The target is a (2Fe-2S)-binding protein from Pseudomonadota: MPIVTFHKNGQTYRDEVAPKSNLVVRAGIKAYPYPHLQYQCGMGKCATCATRVLSGAEHLPPPNWKEKKQLGERLDQGWRLTCQLWIEHDIELQQD

The starting antibody Fv, with VH and VL each numbered sequentially: VH: QVQLVQSGAEVKKPGASVKVSCKASGYTRTNYNMHWVRQAPGQGLEWMGRINNHYRTIKYAPRLQDRVTMTRDTSTSTVYMELSSLRSEDTAVYYCAREDFSGYILEEYWGQGTTVTVSS VL: DVVMTQSPLSLPVTLGQPASISCKSSQSLQFLGSYNFLNWFQQRPGQSPRRLIYEASNRASGVPDRFSGSGSGTDFTLKISRVEAEDVGVYYCMQSFVSPYTFGQGTRLEIK

Here is the predicted structure of the unmutated complex.
Amino acid sequence: MPIVTFHKNGQTYRDEVAPKSNLVVRAGIKAYPYPHLQYQCGMGKCATCATRVLSGAEHLPPPNWKEKKQLGERLDQGWRLTCQLWIEHDIELQQD
Amino acid sequence: QVQLVQSGAEVKKPGASVKVSCKASGYTRTNYNMHWVRQAPGQGLEWMGRINNHYRTIKYAPRLQDRVTMTRDTSTSTVYMELSSLRSEDTAVYYCAREDFSGYILEEYWGQGTTVTVSS
Amino acid sequence: DVVMTQSPLSLPVTLGQPASISCKSSQSLQFLGSYNFLNWFQQRPGQSPRRLIYEASNRASGVPDRFSGSGSGTDFTLKISRVEAEDVGVYYCMQSFVSPYTFGQGTRLEIK
């Protein structure tokens, strides 16, 4: 099961998630990483769920069109929209 | 540790092309940007463009996009910048720089610079 | 393109004294109300540039803590708490918010 490490405002949280988990969907049902992960729309129409991928980016698919629209230059600076990710491997994320 | 070694100085005539290489050695991560930045004599810095290694995306400065080409050869860990239709104002030191944004603290490495002189 | 304006362009400083450099951008560099994509570089005489600060206030790897960055939106400052002889060189701000990335004109720091 993938281990998700989540850094929020200087604090670090870790737990396992089922393969193909979406962290925004999980937060919506009050599962880890609730309540720490910030998000709004949950469907790629805003950038509030944006996180920096500190490790594990090599396992992520190419950015989709929603991520390109919302993040632009941020994509090449290590940012992804968390609501658009289904986690299959260990990953380390940061949000402040 | 990561080192970036660039190809040697070049003297070119107006209208020619130059291709500068930038070879990385040492342990390297795969998610980084390779930038090219130039500096004319006595002048400031000008960003020319970058390659993102992981997503293989390339962006060029609009002022140069019709004359600059950036490529990479992963088998030799080398990135190239080619500038065509050279003019005297292209005389500069050309730098490659690798930006590694994995982890909490940014790591960045610069090549030693390559002097390109364009004179008639 | 985003225009970056530095002041002063020439900065003579006495060893051991603080130094401060201002950088202003022609548009906001802020993302999500808190992240500012402003960088500071140092170029010592005869050397390649070196990034000192990223995201306005974060020190890059290996940068001494006498260097600090602050500011948000369009107004940014680099401070050196105690200038040392090795700090002589040219300092550039650079925005990395949108392509093309653009540098300020540079600030030449010299020891009096």
């Amino acid at each position: 099961m993938p281990i998700v490490t989540f850094h929020k405002n200087g604090q670090t949280y870790r737990d396992e998630v089922a393969p193909k988990s979406n962290l925004v969907v999980r937060a919506g049902i009050k599962a880890y990483p609730y309540p720490h992960l910030q998000y709004q729309c949950g469907m790629g129409k805003c950038a509030t769920c944006a996180t920096r991928v500190l490790s594990g980016a090599e396992h992520l698919p190419p950015p989709n069109w929603k991520e390109k629209k919302q993040l632009g230059e941020r994509l090449d600076q290590g940012w992804r929209l968390t609501c658009q990710l289904w986690i299959e491997h260990d990953i380390e994320l940061q949000q402040d | 540790q990561v080192q970036l070694v660039q190809s040697g100085a070049e003297v070119k005539k107006p209208g020619a092309s130059v291709k500068v290489s930038c070879k990385a050695s040492g342990y390297t991560r795969t998610n980084y940007n390779m930038h090219w930045v130039r500096q004319a004599p006595g002048q400031g810095l000008e960003w020319m463009g970058r390659i993102n290694n992981h997503y293989r995306t390339i962006k060029y400065a609009p002022r140069l996009q019709d004359r600059v080409t950036m490529t990479r050869d992963t088998s030799t860990s080398t990135v190239y910048m080619e500038l065509s239709s050279l003019r005297s104002e292209d005389t500069a030191v050309y730098y490659c720089a690798r930006e590694d944004f994995s982890g909490y603290i940014l790591e960045e490495y610069w090549g030693q610079g390559t002097t390109v002189t364009v004179s008639s | 393109d985003v225009v970056m304006t530095q002041s002063p362009l020439s900065l003579p400083v006495t060893l051991g004294q603080p130094a401060s450099i201002s950088c202003k951008s022609s548009q906001s560099l802020q993302f999500l109300g808190s992240y500012n994509f402003l960088n500071w570089f140092q170029q010592r005489p005869g050397q390649s540039p070196r990034r000192l600060i990223y995201e306005a206030s974060n020190r890059a790897s290996g940068v001494p803590d006498r260097f600090s960055g602050s500011g948000s939106g369009t107004d940014f400052t680099l401070k050196i708490s105690r200038v040392e002889a090795e700090d002589v060189g040219v300092y550039y701000c650079m925005q990395s918010f949108v392509s093309p990335y653009t540098f300020g004109q540079g600030t030449r720091l010299e020891i009096k």

Nothing here has been measured in a lab; every structure and every change in binding is a computed prediction.

Problem: Trial 1 pairs VH K59H with VL S99Y. Both original residues hold target Glu73, VH Lys59 by a salt bridge and VL Ser99 by a hydrogen bond. Does the pair cost us any binding?

Solution: Yes, predicted binding falls sharply, and the antibody cannot be placed reliably. Mostly neutral histidine and bulky tyrosine may both suit that glutamate poorly. The starting design stays.

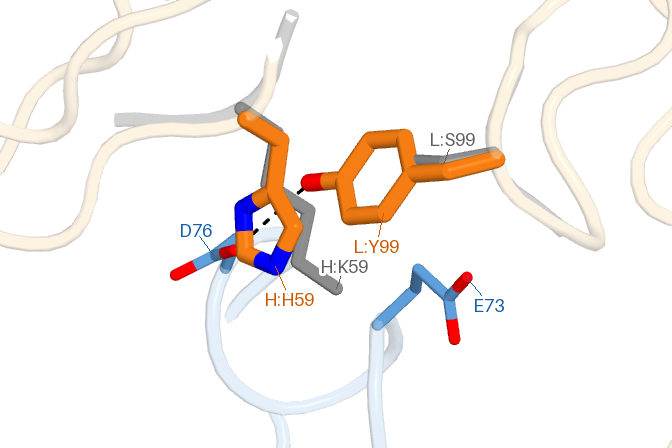
VL S99Y and VH K59H near target Glu73 and Asp76, with old side chains gray, new ones orange and target residues blue. Dashes in these pictures mark polar contacts in a single prediction; the text goes by what most predictions agree on, which may be fewer bonds.

Problem: VH Asn52 rests against target Asp76, and VL Leu32 against target Ala47. What do VH N52W and VL L32F do to binding?

Solution: They greatly weaken it in the model and are dropped. No trustworthy pose emerges. Both side chains grow, so crowding is plausible, though neither edit can be singled out.

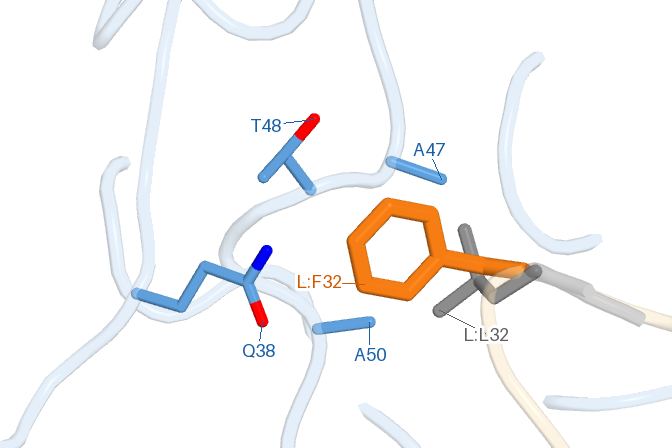
VL L32F beside target Gln38, Ala47, Thr48 and Ala50.

Problem: VH Arg50 forms salt bridges with target Glu73 and Asp76, while the VL Ser96 backbone hydrogen-bonds to target Arg74 and Gln77. Is VH R50N with VL S96E worth pursuing?

Solution: No, it is predicted to bind far worse. Its pose is uncertain, but removing a positive charge and adding a negative one probably suits this acidic patch badly.

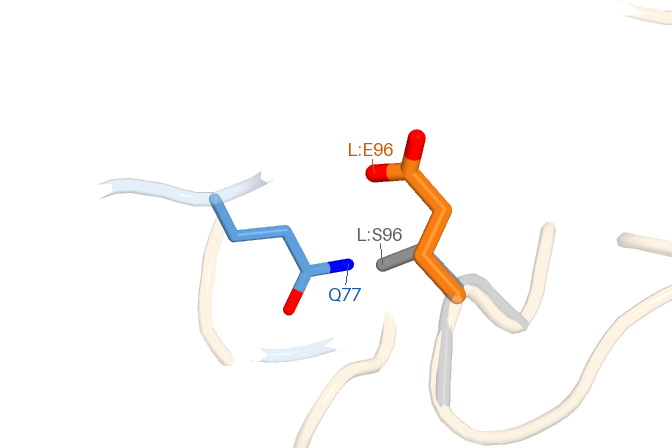
VL S96E near target Gln77, overlaid on the starting pose.

Problem: VH Tyr55 leans on target Pro63 and hydrogen-bonds to target Arg80. Does VH Y55F cost us anything?

Solution: No, computed binding holds, though without a gain tyrosine stays. Phenylalanine still covers target Pro63, while the Arg80 bond and a backbone bond from VH Gly103 to target Leu54 disappear. The hydroxyl appears dispensable.

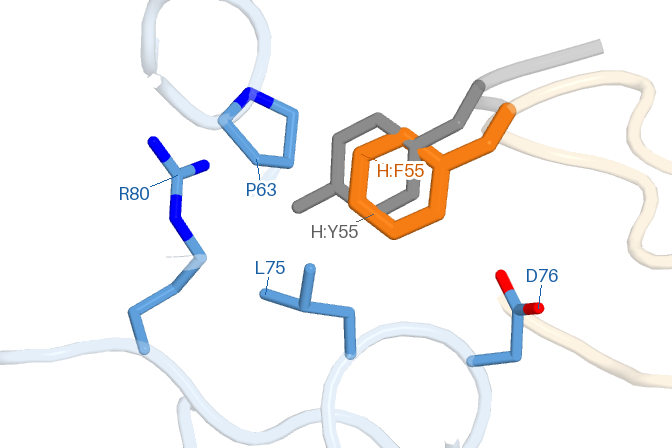
VH Y55F among target Pro63, Leu75, Asp76 and Arg80.

Problem: VL Phe31 nestles against target Ala47, Arg74 and Trp79. VL Phe97 touches that same arginine and bonds to it through the backbone. What do VL F31D and F97Y do to binding?

Solution: Nothing notable in the prediction, so neither is kept. VL Tyr97 preserves both contacts, while VL Asp31 makes no lasting ones. VL Leu32 shifts from target Ala47 onto Arg74 and Trp79, perhaps covering for the missing ring.

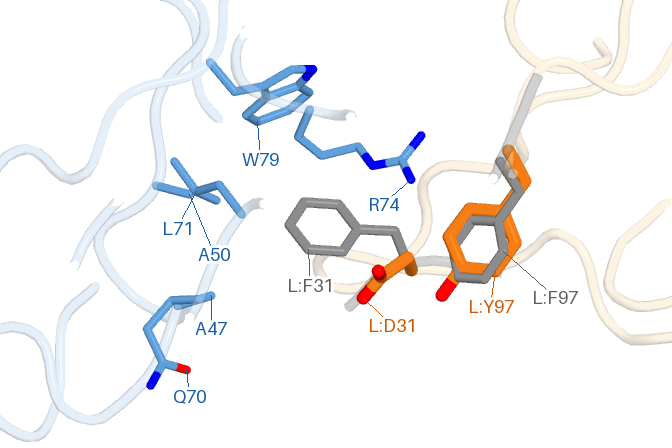
VL F31D and F97Y around target Ala47, Arg74 and Trp79.

Problem: VL F31L replaces that same ring, on target Ala47, Arg74 and Trp79, with a branched hydrophobic side chain. Is this variant worth pursuing?

Solution: No, modelled binding is far worse. VL Leu31 reaches only target Arg74, and VL Phe37 loses touch with target Gln77. Thinner packing may contribute, but the contacts do not fully explain why leucine fares so much worse than the aspartate-containing pair.

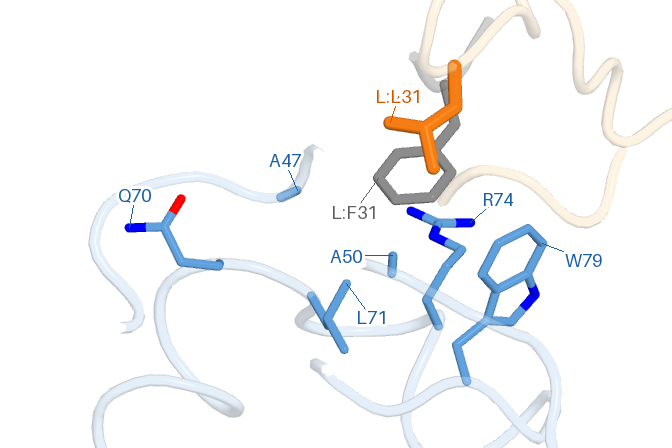
VL F31L facing target Ala47, Leu71, Arg74 and Trp79.

Problem: VH Lys59 pairs its charge with target Glu73. Does VH K59R cost any binding?

Solution: No, predicted binding is about level, and lysine stays. Arginine bridges to both target Glu73 and Asp76. The extra salt bridge may only repay the cost of pulling those charges from water.

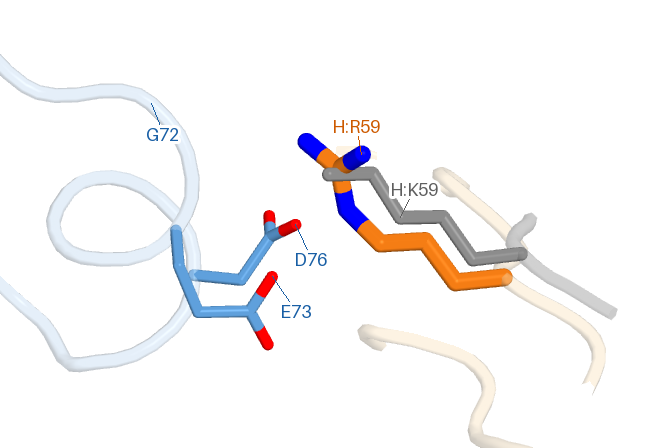
VH K59R near target Gly72, Glu73 and Asp76.

Problem: VH Asn33 hydrogen-bonds to the backbone of target Asp76, and VL Phe31 covers target Ala47, Arg74 and Trp79. What does combining VH N33R with VL F31L do?

Solution: It severely weakens computed binding, leaves no dependable pose and is set aside. VL F31L does great harm alone, so the arginine's share is unknown.

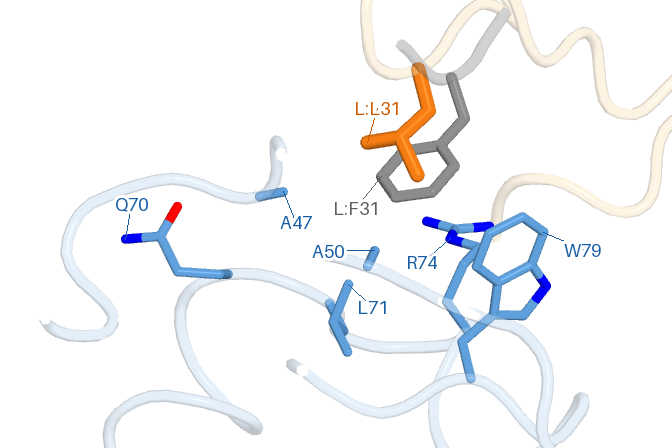
VL F31L with target Ala47, Gln70, Arg74 and Trp79.

Problem: VH R50L replaces the arginine bridging target Glu73 and Asp76. VL S96G replaces the serine whose backbone holds target Arg74 and Gln77. Is the pair worth pursuing?

Solution: No, it is expected to bind far worse, and its placement is unclear. Leucine cannot hydrogen-bond to the acids and glycine may loosen its loop; either could be responsible.

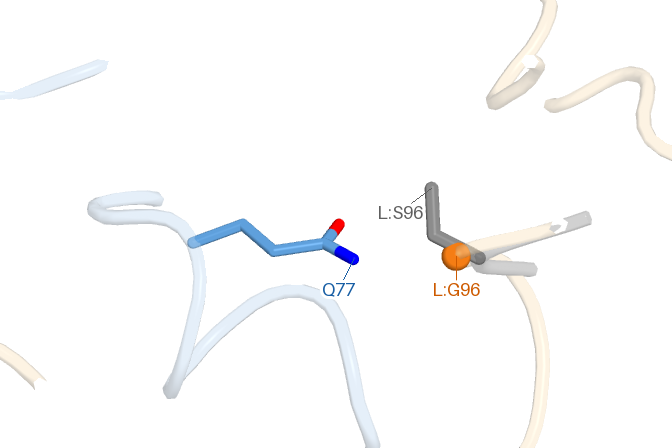
VL S96G next to target Gln77.

Problem: VH Tyr104 lies against target His7 and Leu54, hydrogen-bonding to the histidine. VL Phe37 touches target Arg74, Gln77 and Trp79. Do VH Y104R and VL F37Y cost us anything?

Solution: No, predicted binding improves, making this the best design so far. VH Arg104 keeps the packing without the hydrogen bond, and VH Gly103 loses its backbone bond. VL Tyr37 stays against target Arg74 and Gln77 and now hydrogen-bonds to Trp79. Its hydroxyl may be the benefit, but neither edit is tested alone.

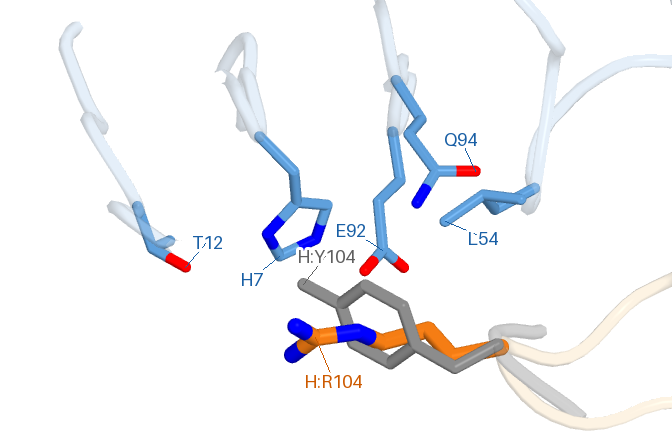
VH Y104R beside target His7, Thr12 and Leu54.

Problem: VH Arg50 forms salt bridges with target Glu73 and Asp76, while VL Ser34 only grazes target Asp96. What do VH R50Y and VL S34K do to binding?

Solution: They strengthen it in the model, and both carry forward. VH Tyr50 presses against target Asp76 and hydrogen-bonds to it, while VL Lys34 reaches target Asp96 and bonds to its backbone. VH Gly103 also regains its bond. Packing plus hydrogen bonding can apparently replace the salt bridges, at least alongside the lysine.

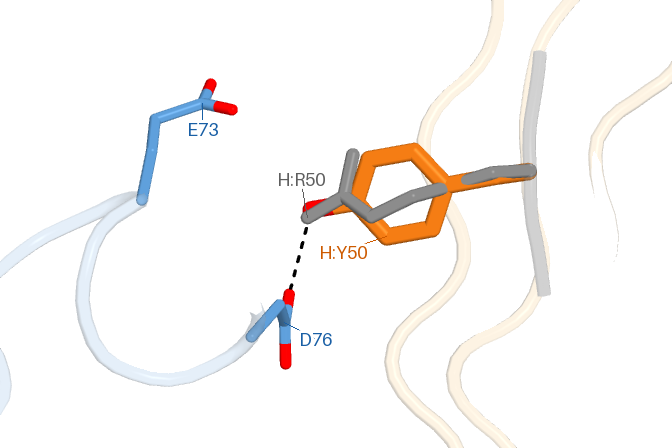
VH R50Y facing target Glu73 and Asp76.

Problem: VL Leu32 touches target Ala47. VL Tyr35 rests on target Trp79 and hydrogen-bonds to the backbone of target Asp96. Is VL L32P with Y35L worth pursuing?

Solution: No, it is predicted to bind worse than the best design so far. VL Pro32 has no stable contact, and VL Leu35 packs without the hydrogen bond. VH His54, Tyr55 and Gly103 lose bonds too, suggesting a shift across the interface.

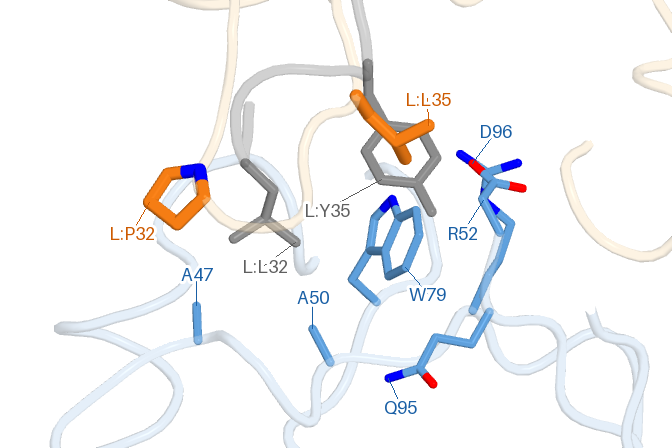
VL L32P and Y35L near target Ala47, Trp79 and Asp96.

Problem: VH Glu99 makes no persistent target contact, while VH Gly103 bonds backbone to backbone with target Leu54. Do VH E99T and G103K cost any binding?

Solution: No, computed binding holds steady, and neither is adopted. VH Thr99 remains unengaged and VH Lys103 merely brushes target Leu54. New hydrogen bonds, from VH Tyr50 to target Glu73 and VH Arg104 to target Thr12, may offset the lost one.

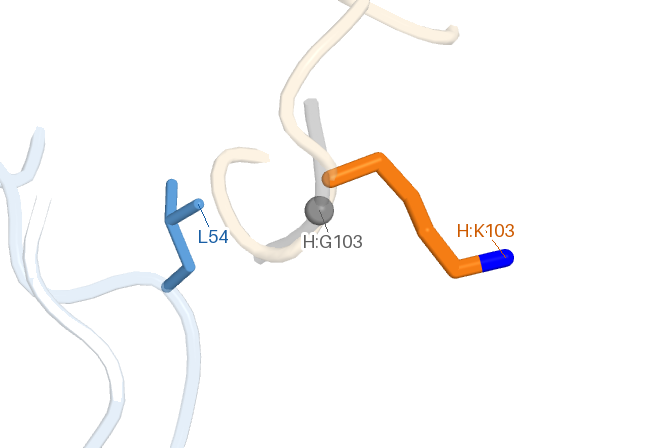
VH G103K alongside target Leu54.

Problem: VH Asn33 bonds to the backbone of target Asp76, and VL Ser99 holds target Glu73 through both side chain and backbone. What do VH N33K and VL S99H do?

Solution: They weaken predicted binding and are left behind. Both backbone bonds survive, but VL His99 offers only packing in place of serine's side-chain bond. VH His54 and Tyr55 also lose bonds, so the larger residues may nudge the antibody out of position.

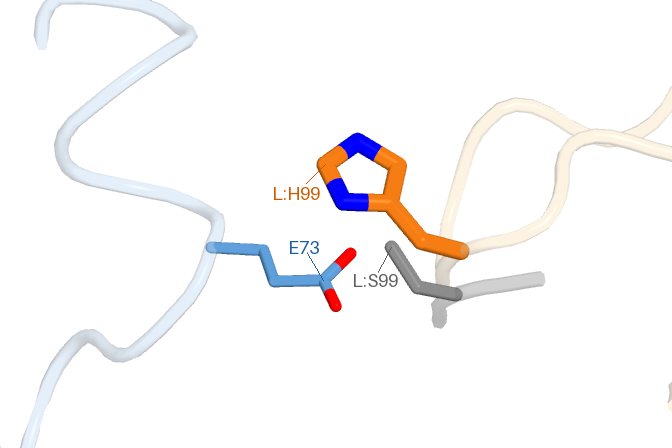
VL S99H beside target Glu73.

Problem: VL Tyr35 lies on target Trp79 and bonds to the backbone of target Asp96. Is VL Y35P worth pursuing?

Solution: No, modelled binding is worse. Proline still touches target Trp79, but neither it nor VL Lys34 bonds to target Asp96. It lacks tyrosine's reach and hydroxyl, and may also bend the loop.

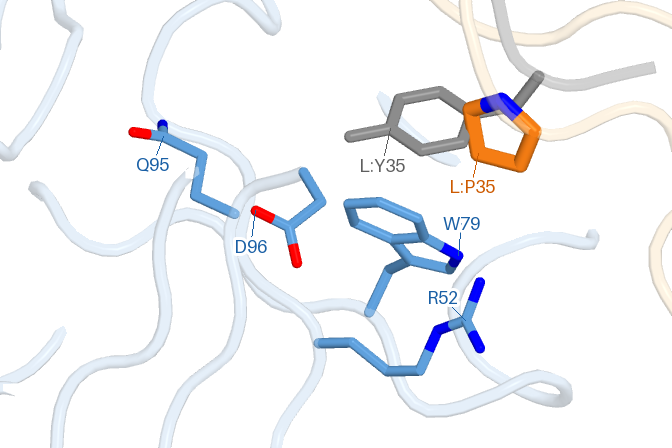
VL Y35P among target Arg52, Trp79, Gln95 and Asp96.

Problem: VH His54 sits against target Ala57 and Glu58, hydrogen-bonding to the alanine's backbone. Does VH H54L cost us anything?

Solution: No, it gains predicted binding and is kept. Leucine gives up the bond but retains the packing, and neighboring VH Tyr55 now reaches target Leu75. A nonpolar fit seems more valuable here than the hydrogen bond.

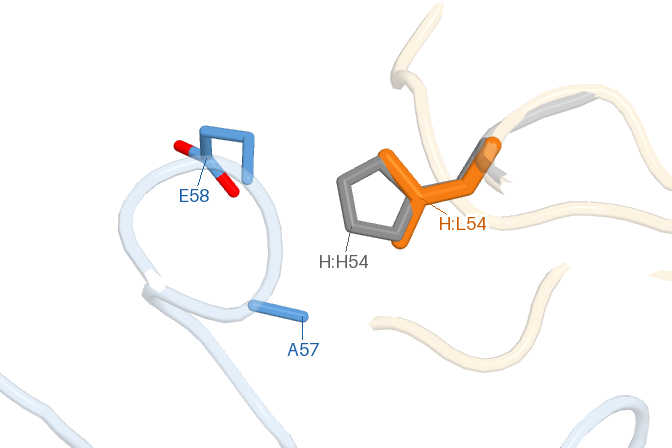
VH H54L against target Ala57 and Glu58.

The best design overall carries VH R50Y, H54L and Y104R with VL S34K and F37Y, and is predicted to bind far better than the start: VH: QVQLVQSGAEVKKPGASVKVSCKASGYTRTNYNMHWVRQAPGQGLEWMGYINNLYRTIKYAPRLQDRVTMTRDTSTSTVYMELSSLRSEDTAVYYCAREDFSGRILEEYWGQGTTVTVSS VL: DVVMTQSPLSLPVTLGQPASISCKSSQSLQFLGKYNYLNWFQQRPGQSPRRLIYEASNRASGVPDRFSGSGSGTDFTLKISRVEAEDVGVYYCMQSFVSPYTFGQGTRLEIK

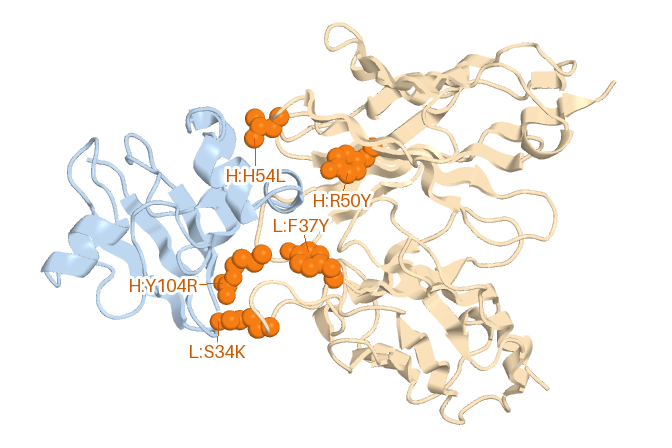
The final complex, with the target pale blue, the binder pale orange and the changed side chains as orange spheres.

What does this target want? The predictions favor hydrogen-bonding partners along its helix bearing Glu73, Arg74, Asp76 and Gln77. VH Asn33, Tyr50 and Thr57 surround target Asp76, while VL Ser99 and Tyr101 hold target Glu73. Beside that helix, they favor aromatic rings at VL 31, 35 and 37 around target Trp79, with tyrosines at the latter two supplying hydrogen bonds.

At the edges, they favor leucine at VH 54 and long side chains at VH 104 and VL 34, reaching target His7 and Asp96 respectively. Of the retained edits, only VH H54L has its predicted benefit isolated.

The model disfavors leucine at VL 31 and proline at VL 35. Paired edits also suggest caution with extra bulk at VH 33, VH 52 and VL 99, with asparagine or leucine at VH 50, and with replacing VL Leu32 or Ser96. Although the helix is acidic, an extra salt bridge from VH 59 brings no predicted gain, so close fit looks a better guide than charge pairing alone.